Designing a nanobody against a bacterial YdhG-like domain-containing protein

Target sequence: MMNPKPTSVEEYFSWFPPEIQAKLQQMRETLREALPHAKEVISYSMPAFKTTEVLVYYAAAKKHMGYYPTGSGVSEFKNELSGYVTSKGAIQFPFDQDLPLELISQIAQFRDEEAKLRAELKKKR

Starting nanobody, numbered sequentially along its chain: EVQLVESGGGVVQPGGSLRLSCVASRIGYRLTIVAWYRQTPGNQRDWLATISTGGTTNYADSVKGRFTVSRDNAKNTVYLQMNSLRPEDTALYYCRDRVQDYWGQGTLVTVSS

Predicted complex (target, then binder):
């Protein structure tokens, strides 16, 4: 497994075969559309979307796309995620299936709204 | 305190349609990510559908193709259009704002001949 931190999302994608790059590009495009005001960053050595805090991360594993919307993103969408392998803060989307782009988008948008609320509460204190 | 308020429930024959509405009790509170659930006595609430602020939707397999969630942001209202209703759709229907965890009291839908 690679240990070095990539310098960009594009460098990270380049580490993978074309079919995995296509899945990574689907993730990226879906998340860009869902999170139009978030900045793309590299965090924990993987692509991520950030506003006042990191909202979601994603990374390719051997047989699945890993999606990391934090614990609240997983627990809140437990019912929608019942067909996928999940753990605290992590979701696996197998590469042999289509990515659930609407669900990926909704989880990201939940995290965006949660982060906005948290930021507003801090300002009013 | 914010409470959500469902309306539009009632009695309908199999094959019929109903449209449920979900609003917030407080003027000025904007609904964010809203989901619909239903519950029969003695059972857990079942998730049915979610709509994000920008209109992205997702549905449980049991209602996909029959139910449509939508929103009118100018009226701060979320709707659940239920078509091709079946007796097994009989339940108490709730809306919920998923970000702040506000619920409604529920509206009863009865599908019987």

All structures and binding effects here are computed predictions, and none has been measured.

Round 1. Problem: Is T57I/R98Y predicted to leave the binder's affinity intact? Solution: No, predicted affinity drops sharply. The binder's Arg98, in CDR3, forms salt bridges with target Glu76 and Glu80, hydrogen-bonds to the Glu76 backbone and rests against Phe77. Its Thr57, in CDR2, only grazes the target. The variant has no reliable placement. Losing a positive charge between two glutamates is the likelier cause, though the swaps are not separated.

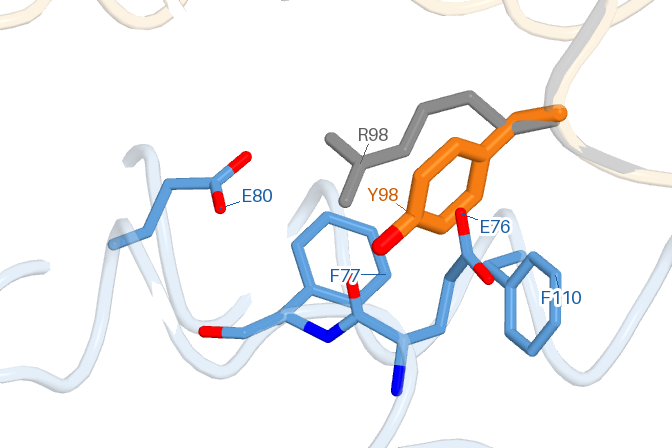
R98Y overlaid on the earlier pose near target Glu76, Phe77 and Glu80, with the old side chain gray, the new one orange and target residues blue. Each close-up shows one of several predicted models, with close polar atoms joined by dashes; only those that persist from model to model count as bonds in the text.

Round 2. Problem: Is R96D/R98S expected to hurt binding? Solution: Yes, predicted binding suffers badly. Both of these CDR3 arginines pair with target Glu76. Serine is short and uncharged, while aspartate brings a negative charge toward an acidic patch. Lost attraction and added repulsion could explain why no convincing complex emerges.

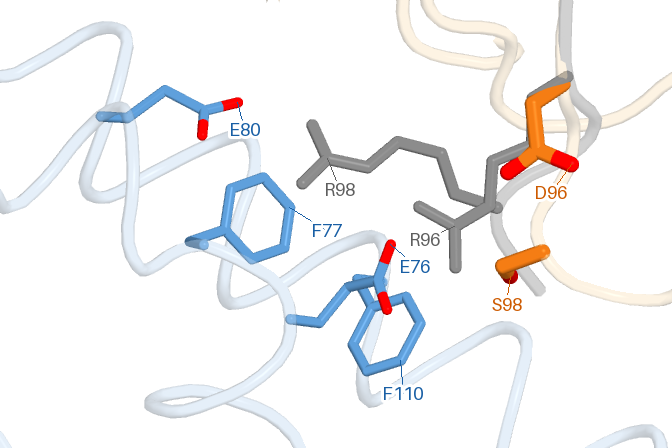
R96D/R98S overlaid on the earlier pose, with target Glu76, Phe77 and Glu80.

Round 3. Problem: Does T57D/R98K reduce predicted binding to the target? Solution: No, it holds about level, and the starting sequence remains the working design. The binder's Lys98 keeps the salt bridge to target Glu80, the backbone hydrogen bond to Glu76 and the contact with Phe77, but loses the Glu76 salt bridge. Binder Asp57, like threonine, just brushes target Glu102 and Gln106. Retaining a long, positive side chain seems to preserve much of arginine's role.

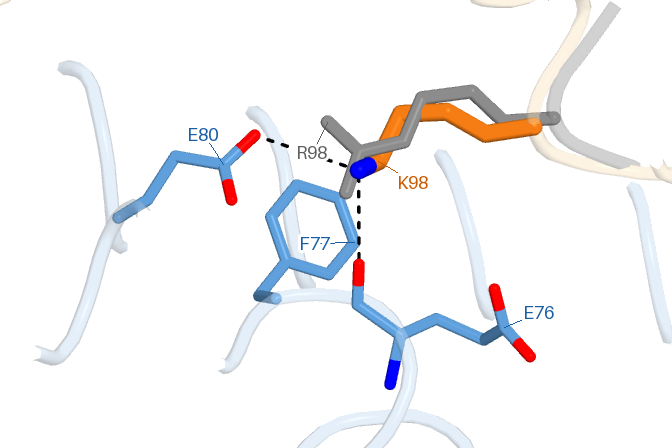
R98K beside target Glu76, Phe77 and Glu80.

Round 4. Problem: Is the predicted effect of I33F on affinity enhancing, neutral or detrimental? Solution: Roughly neutral, and the swap is not kept. The binder's Ile33, in CDR1, lies against target Phe110 and Glu113, and phenylalanine also reaches Gln109. The binder shifts, so its Thr53 gains a backbone hydrogen bond with target Glu113 while its framework Trp47 trades Glu80 for Gln106. These gains and losses may cancel.

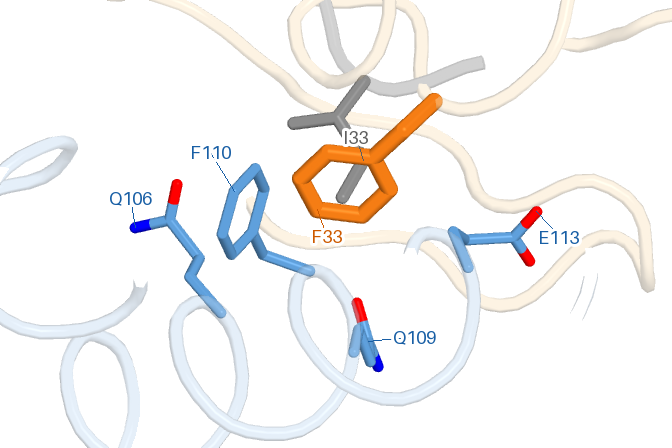
I33F with target Gln106, Gln109, Phe110 and Glu113.

Round 5. Problem: Would R96N likely compromise the binder's hold on the target? Solution: Yes, the predicted hold weakens. Asparagine is shorter than arginine and neutral, so it cannot reproduce the salt bridge from binder position 96 to target Glu76. The variant cannot be placed with confidence. As this swap comes alone, it suggests that the charge pair matters in its own right.

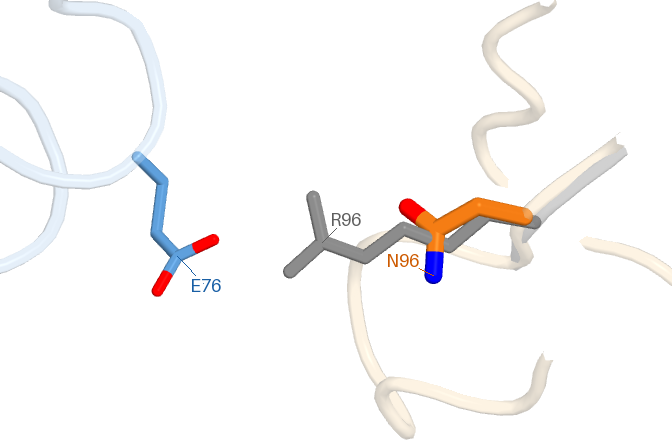
R96N near target Glu76.

Round 6. Problem: Does I33V/T50S leave modelled affinity intact? Solution: No, it drops. Each swap removes a methyl group: one from binder Ile33, against target Phe110 and Glu113, and one from Thr50 in CDR2, which packs and makes a backbone hydrogen bond with target Gln106. No dependable pose results. Looser packing is plausible, but either swap could be responsible.

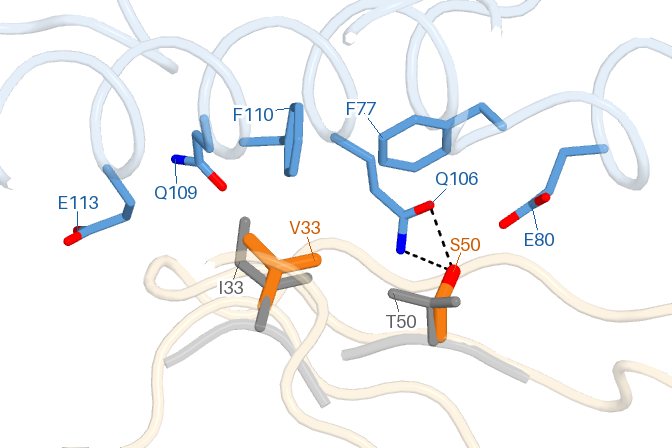
I33V/T50S with target Gln106, Gln109, Phe110 and Glu113.

Round 7. Problem: Is T56I/N58P predicted to hurt binding? Solution: Yes, it hurts. In CDR2, binder Thr56 touches target Glu102 and Gln106 and shares a backbone hydrogen bond with the latter, while Asn58 makes only glancing contact. The variant's position is uncertain. Isoleucine removes a hydroxyl in polar surroundings and proline constrains the backbone, and either might unsettle this stretch.

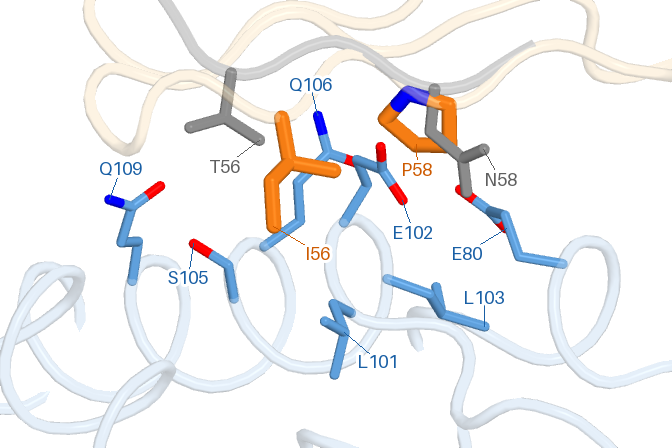
T56I/N58P overlaid on the earlier pose, with target Glu80, Glu102, Leu103 and Gln106.

Round 8. Problem: Is I51Y/R98H expected to reduce binding? Solution: Yes, by a wide margin, leaving no trustworthy pose. Histidine is shorter than arginine and mostly uncharged at neutral pH, so at binder position 98 it probably cannot bridge target Glu76 and Glu80. The binder's Ile51 scarcely meets target Gln106, but a bulky tyrosine there could also disturb CDR2.

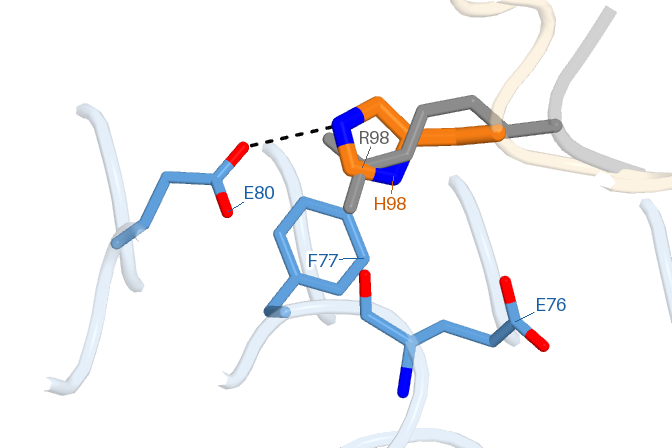
R98H near target Glu76, Phe77 and Glu80.

Round 9. Problem: How does T57Y/V99Y affect predicted affinity: is it enhancing, neutral or detrimental? Solution: Strongly detrimental. The binder's Val99, in CDR3, nestles against target Phe110 and Glu113, whereas its Thr57 is peripheral. With both replaced, the binder finds no clear placement. A tyrosine ring may be too large for the space valine fills, although position 57 could contribute.

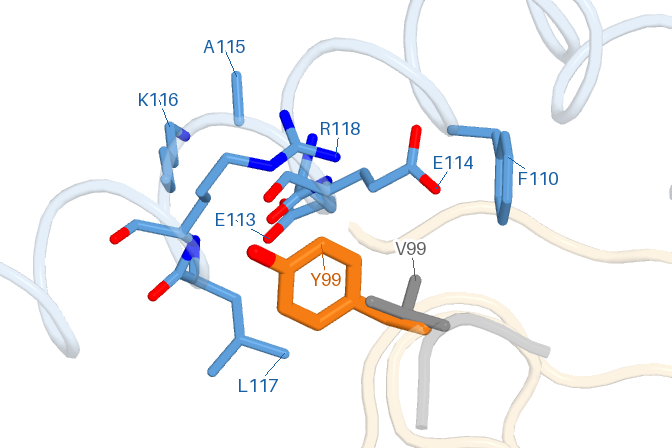
V99Y overlaid on the earlier pose, with target Phe110, Glu113, Glu114 and Leu117.

Round 10. Problem: Would T53R/N58Q be likely to compromise the binder's hold? Solution: Yes, the modelled hold loosens. Both CDR2 residues only skim the target, Thr53 at its Glu113 and Asn58 at its Glu80, Leu103 and Gln106. An arginine near a glutamate looks attractive, yet no reliable complex is predicted. The old contacts do not explain the loss.

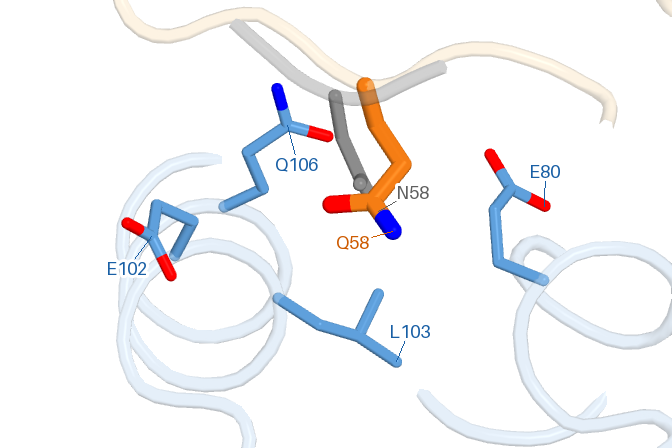
N58Q with target Glu80, Glu102, Leu103 and Gln106.

Round 11. Problem: Is affinity predicted to stay intact with S52R/R98K? Solution: No, it falls steeply, and the pose is unresolved. The binder's small Ser52, in CDR2, hydrogen-bonds to target Gln109, and arginine may not fit there. Since Lys98 was tolerated alongside Asp57 in round 3, suspicion falls mainly on S52R, though it is not tested alone.

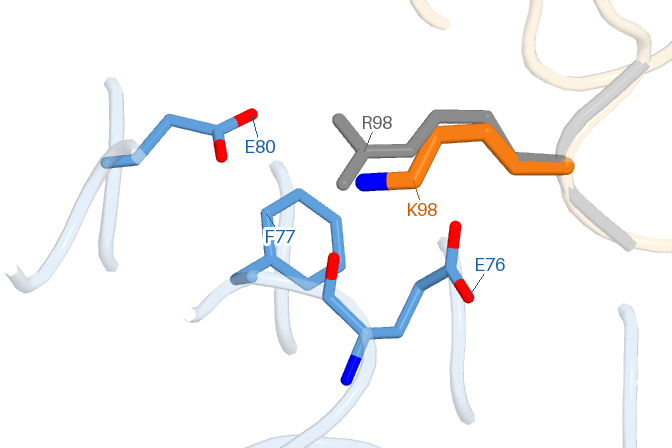
R98K overlaid on the earlier pose, with target Glu76, Phe77 and Glu80.

Round 12. Problem: Does I33V alone hurt computed binding? Solution: Yes, it hurts, and no firm pose emerges. Valine at binder position 33 probably covers target Phe110 and Glu113 less well than isoleucine. This swap could therefore account for the loss in round 6, leaving the effect of T50S unknown.

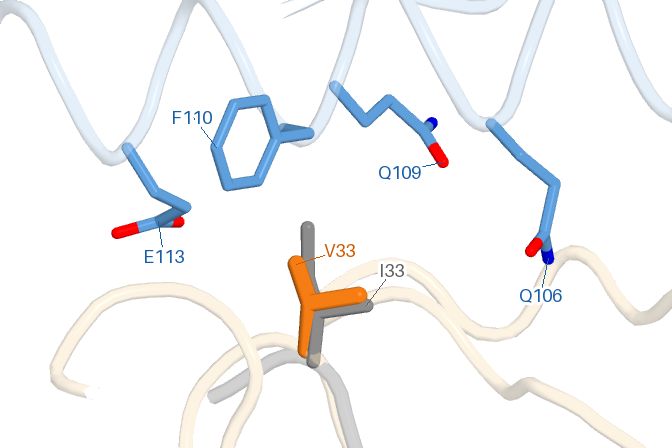
I33V near target Gln109, Phe110 and Glu113.

Round 13. Problem: Is I33L predicted to reduce binding to the target? Solution: No, it increases it, and this variant becomes the working design. The binder's Leu33 keeps target Phe110 and exchanges Glu113 for Phe77, so it now meets two aromatic rings. Leucine is the same size as isoleucine but branches farther from the backbone, which may suit this hydrophobic patch. The gain comes despite binder Trp47 losing its hydrogen bond to target Glu80.

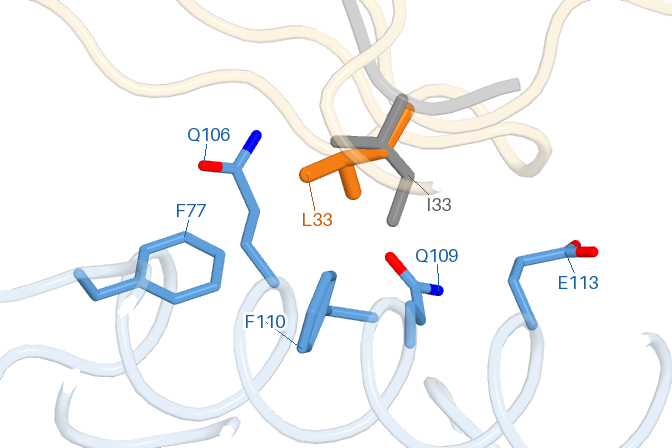
I33L with target Phe77, Phe110 and Glu113.

Round 14. Problem: Is V99I expected to be enhancing, neutral or detrimental for affinity? Solution: Detrimental, compared with the Leu33 working design. The binder's Ile99 retains target Phe110 and Glu113 and also reaches Glu114, but its Thr32 loses contact with Glu113. The extra methyl group may crowd a snug site, and touching a charged glutamate probably offers it little in return.

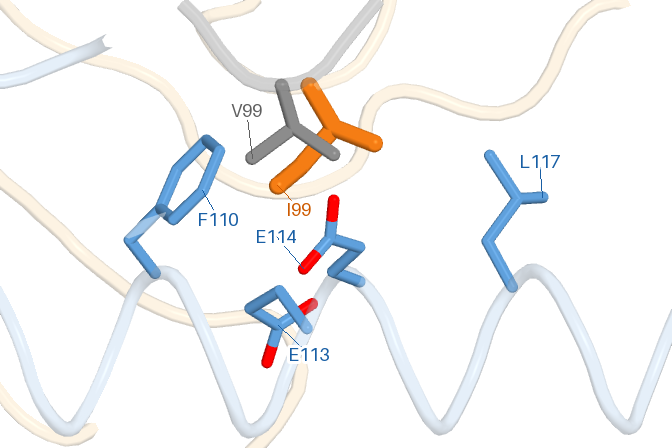
V99I with target Phe110, Glu113, Glu114 and Leu117.

Round 15. Problem: Would R98K alone likely compromise the working design's hold? Solution: Yes, the predicted hold slackens. The binder's Lys98 pairs with target Glu76 but gives up the Glu80 salt bridge, the Glu76 backbone hydrogen bond and the Phe77 contact. The pose shifts, with binder Trp47 moving from target Glu80 to Gln106. Lysine's single amino group may span two glutamates less readily than arginine's broad tip, making it dependent on its surroundings.

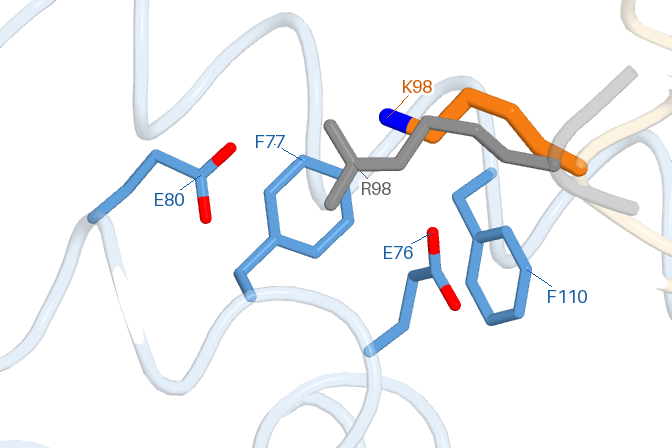
R98K with target Glu76, Phe77, Glu80 and Phe110.

Round 16. Problem: Does R98K/D101K leave predicted affinity intact? Solution: No, it actually rises substantially, and both swaps join Leu33 in the working design. In CDR3, binder Asp101 had no steady target contact, but Lys101 forms a salt bridge with target Glu76. Binder Lys98 now bridges Glu76 and Glu80 and keeps arginine's backbone hydrogen bond and Phe77 contact. Elsewhere, binder Leu33 gains target Gln109, while binder Thr32 and Gln100 lose Glu113 and Leu117, respectively. Comparison with round 15 credits D101K, at least alongside Lys98. Reversing a negative charge near the acidic patch probably removes repulsion as well as adding attraction.

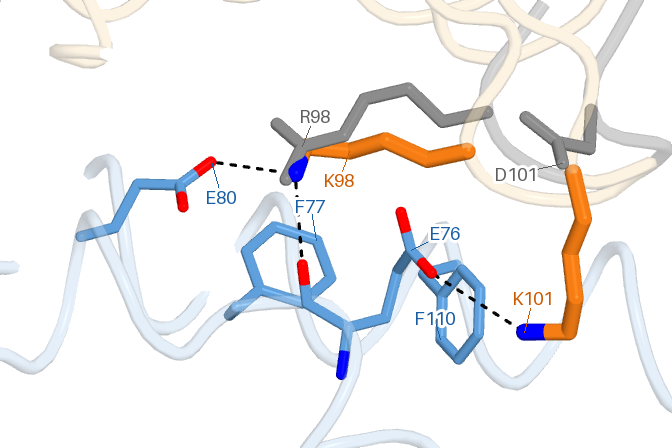
R98K/D101K with target Glu76, Phe77, Glu80 and Phe110.

Round 17. Problem: Is S52L/T56I expected to hurt binding? Solution: Yes, severely, and no credible pose remains. Leucine cannot make the hydrogen bond from binder Ser52 to target Gln109. Binder Thr56 bonds with target Gln106 through the backbone, which isoleucine could in principle preserve. Two larger, oily side chains probably suit these glutamines poorly, though their shares of the loss are unknown.

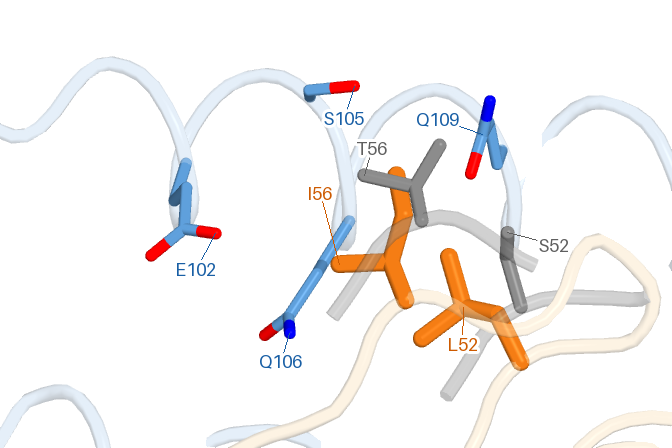
S52L/T56I with target Glu102, Ser105, Gln106 and Gln109.

Round 18. Problem: Does R96H reduce modelled binding to the target? Solution: Yes, greatly. The binder's His96 still reaches target Glu76, but a hydrogen bond replaces the salt bridge, and binder Leu33 loses target Gln109. Together with round 5, this suggests that position 96 needs a full positive charge, even with two lysines nearby.

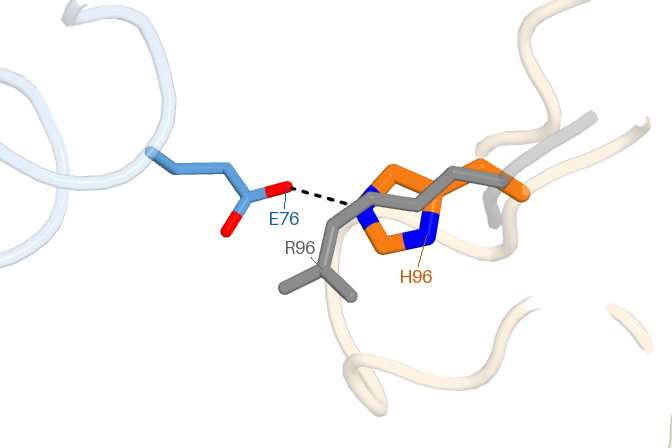
R96H beside target Glu76.

Round 19. Problem: Is the computed effect of T57L/V99Y on affinity enhancing, neutral or detrimental? Solution: Highly detrimental, with no settled placement. Binder Thr57 hardly touches the target, while Val99 sits against target Phe110 and Glu113. Tyrosine at 99 has now fared poorly with different partners at 57, and even isoleucine lost ground, so crowding at 99 is the likelier explanation.

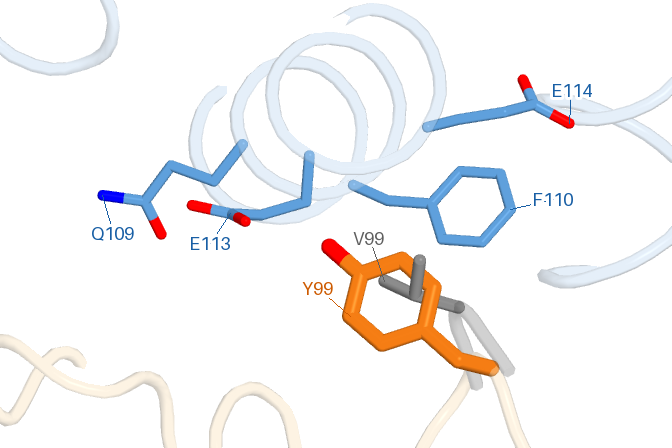
V99Y with target Gln109, Phe110, Glu113 and Glu114.

The best design overall comes from round 16 and carries I33L/R98K/D101K. It is predicted to bind far better than the start, with moderate confidence in the modelled interface.

Final sequence: EVQLVESGGGVVQPGGSLRLSCVASRIGYRLTLVAWYRQTPGNQRDWLATISTGGTTNYADSVKGRFTVSRDNAKNTVYLQMNSLRPEDTALYYCRDKVQKYWGQGTLVTVSS

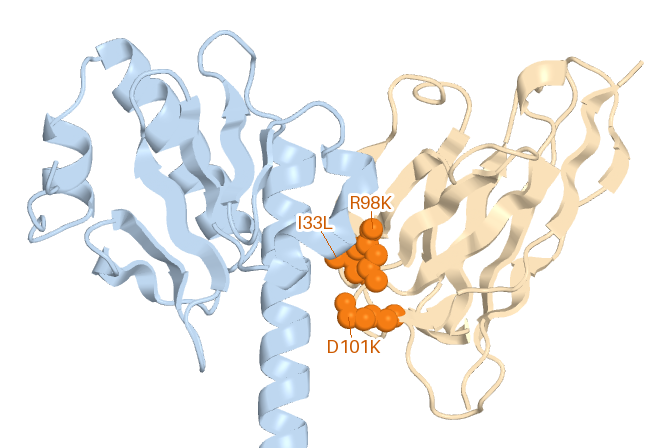
The whole final complex, with the target pale blue, the binder pale orange and side chains that differ from the start as orange spheres.

Against this helical site, the predictions favor long, positively charged CDR3 side chains around target Glu76 and Glu80: binder Arg96, Lys98 and Lys101. Arginine also serves at 98, where lysine comes out ahead only when paired with Lys101. At target Phe110 they favor closely fitted hydrophobic residues, with leucine at binder position 33 and valine at 99. In CDR2, the favored design keeps small polar residues, with binder Thr50 and Thr56 meeting target Gln106 and Ser52 meeting Gln109. Its framework Trp47 lies against target Asn79 and Glu80 and hydrogen-bonds to the latter.

The predictions argue against losing the charge at binder position 96, shrinking 33 or enlarging 99. On the less direct evidence of paired swaps, they also disfavor an uncharged residue at 98 and bulkier ones at 52 and 56.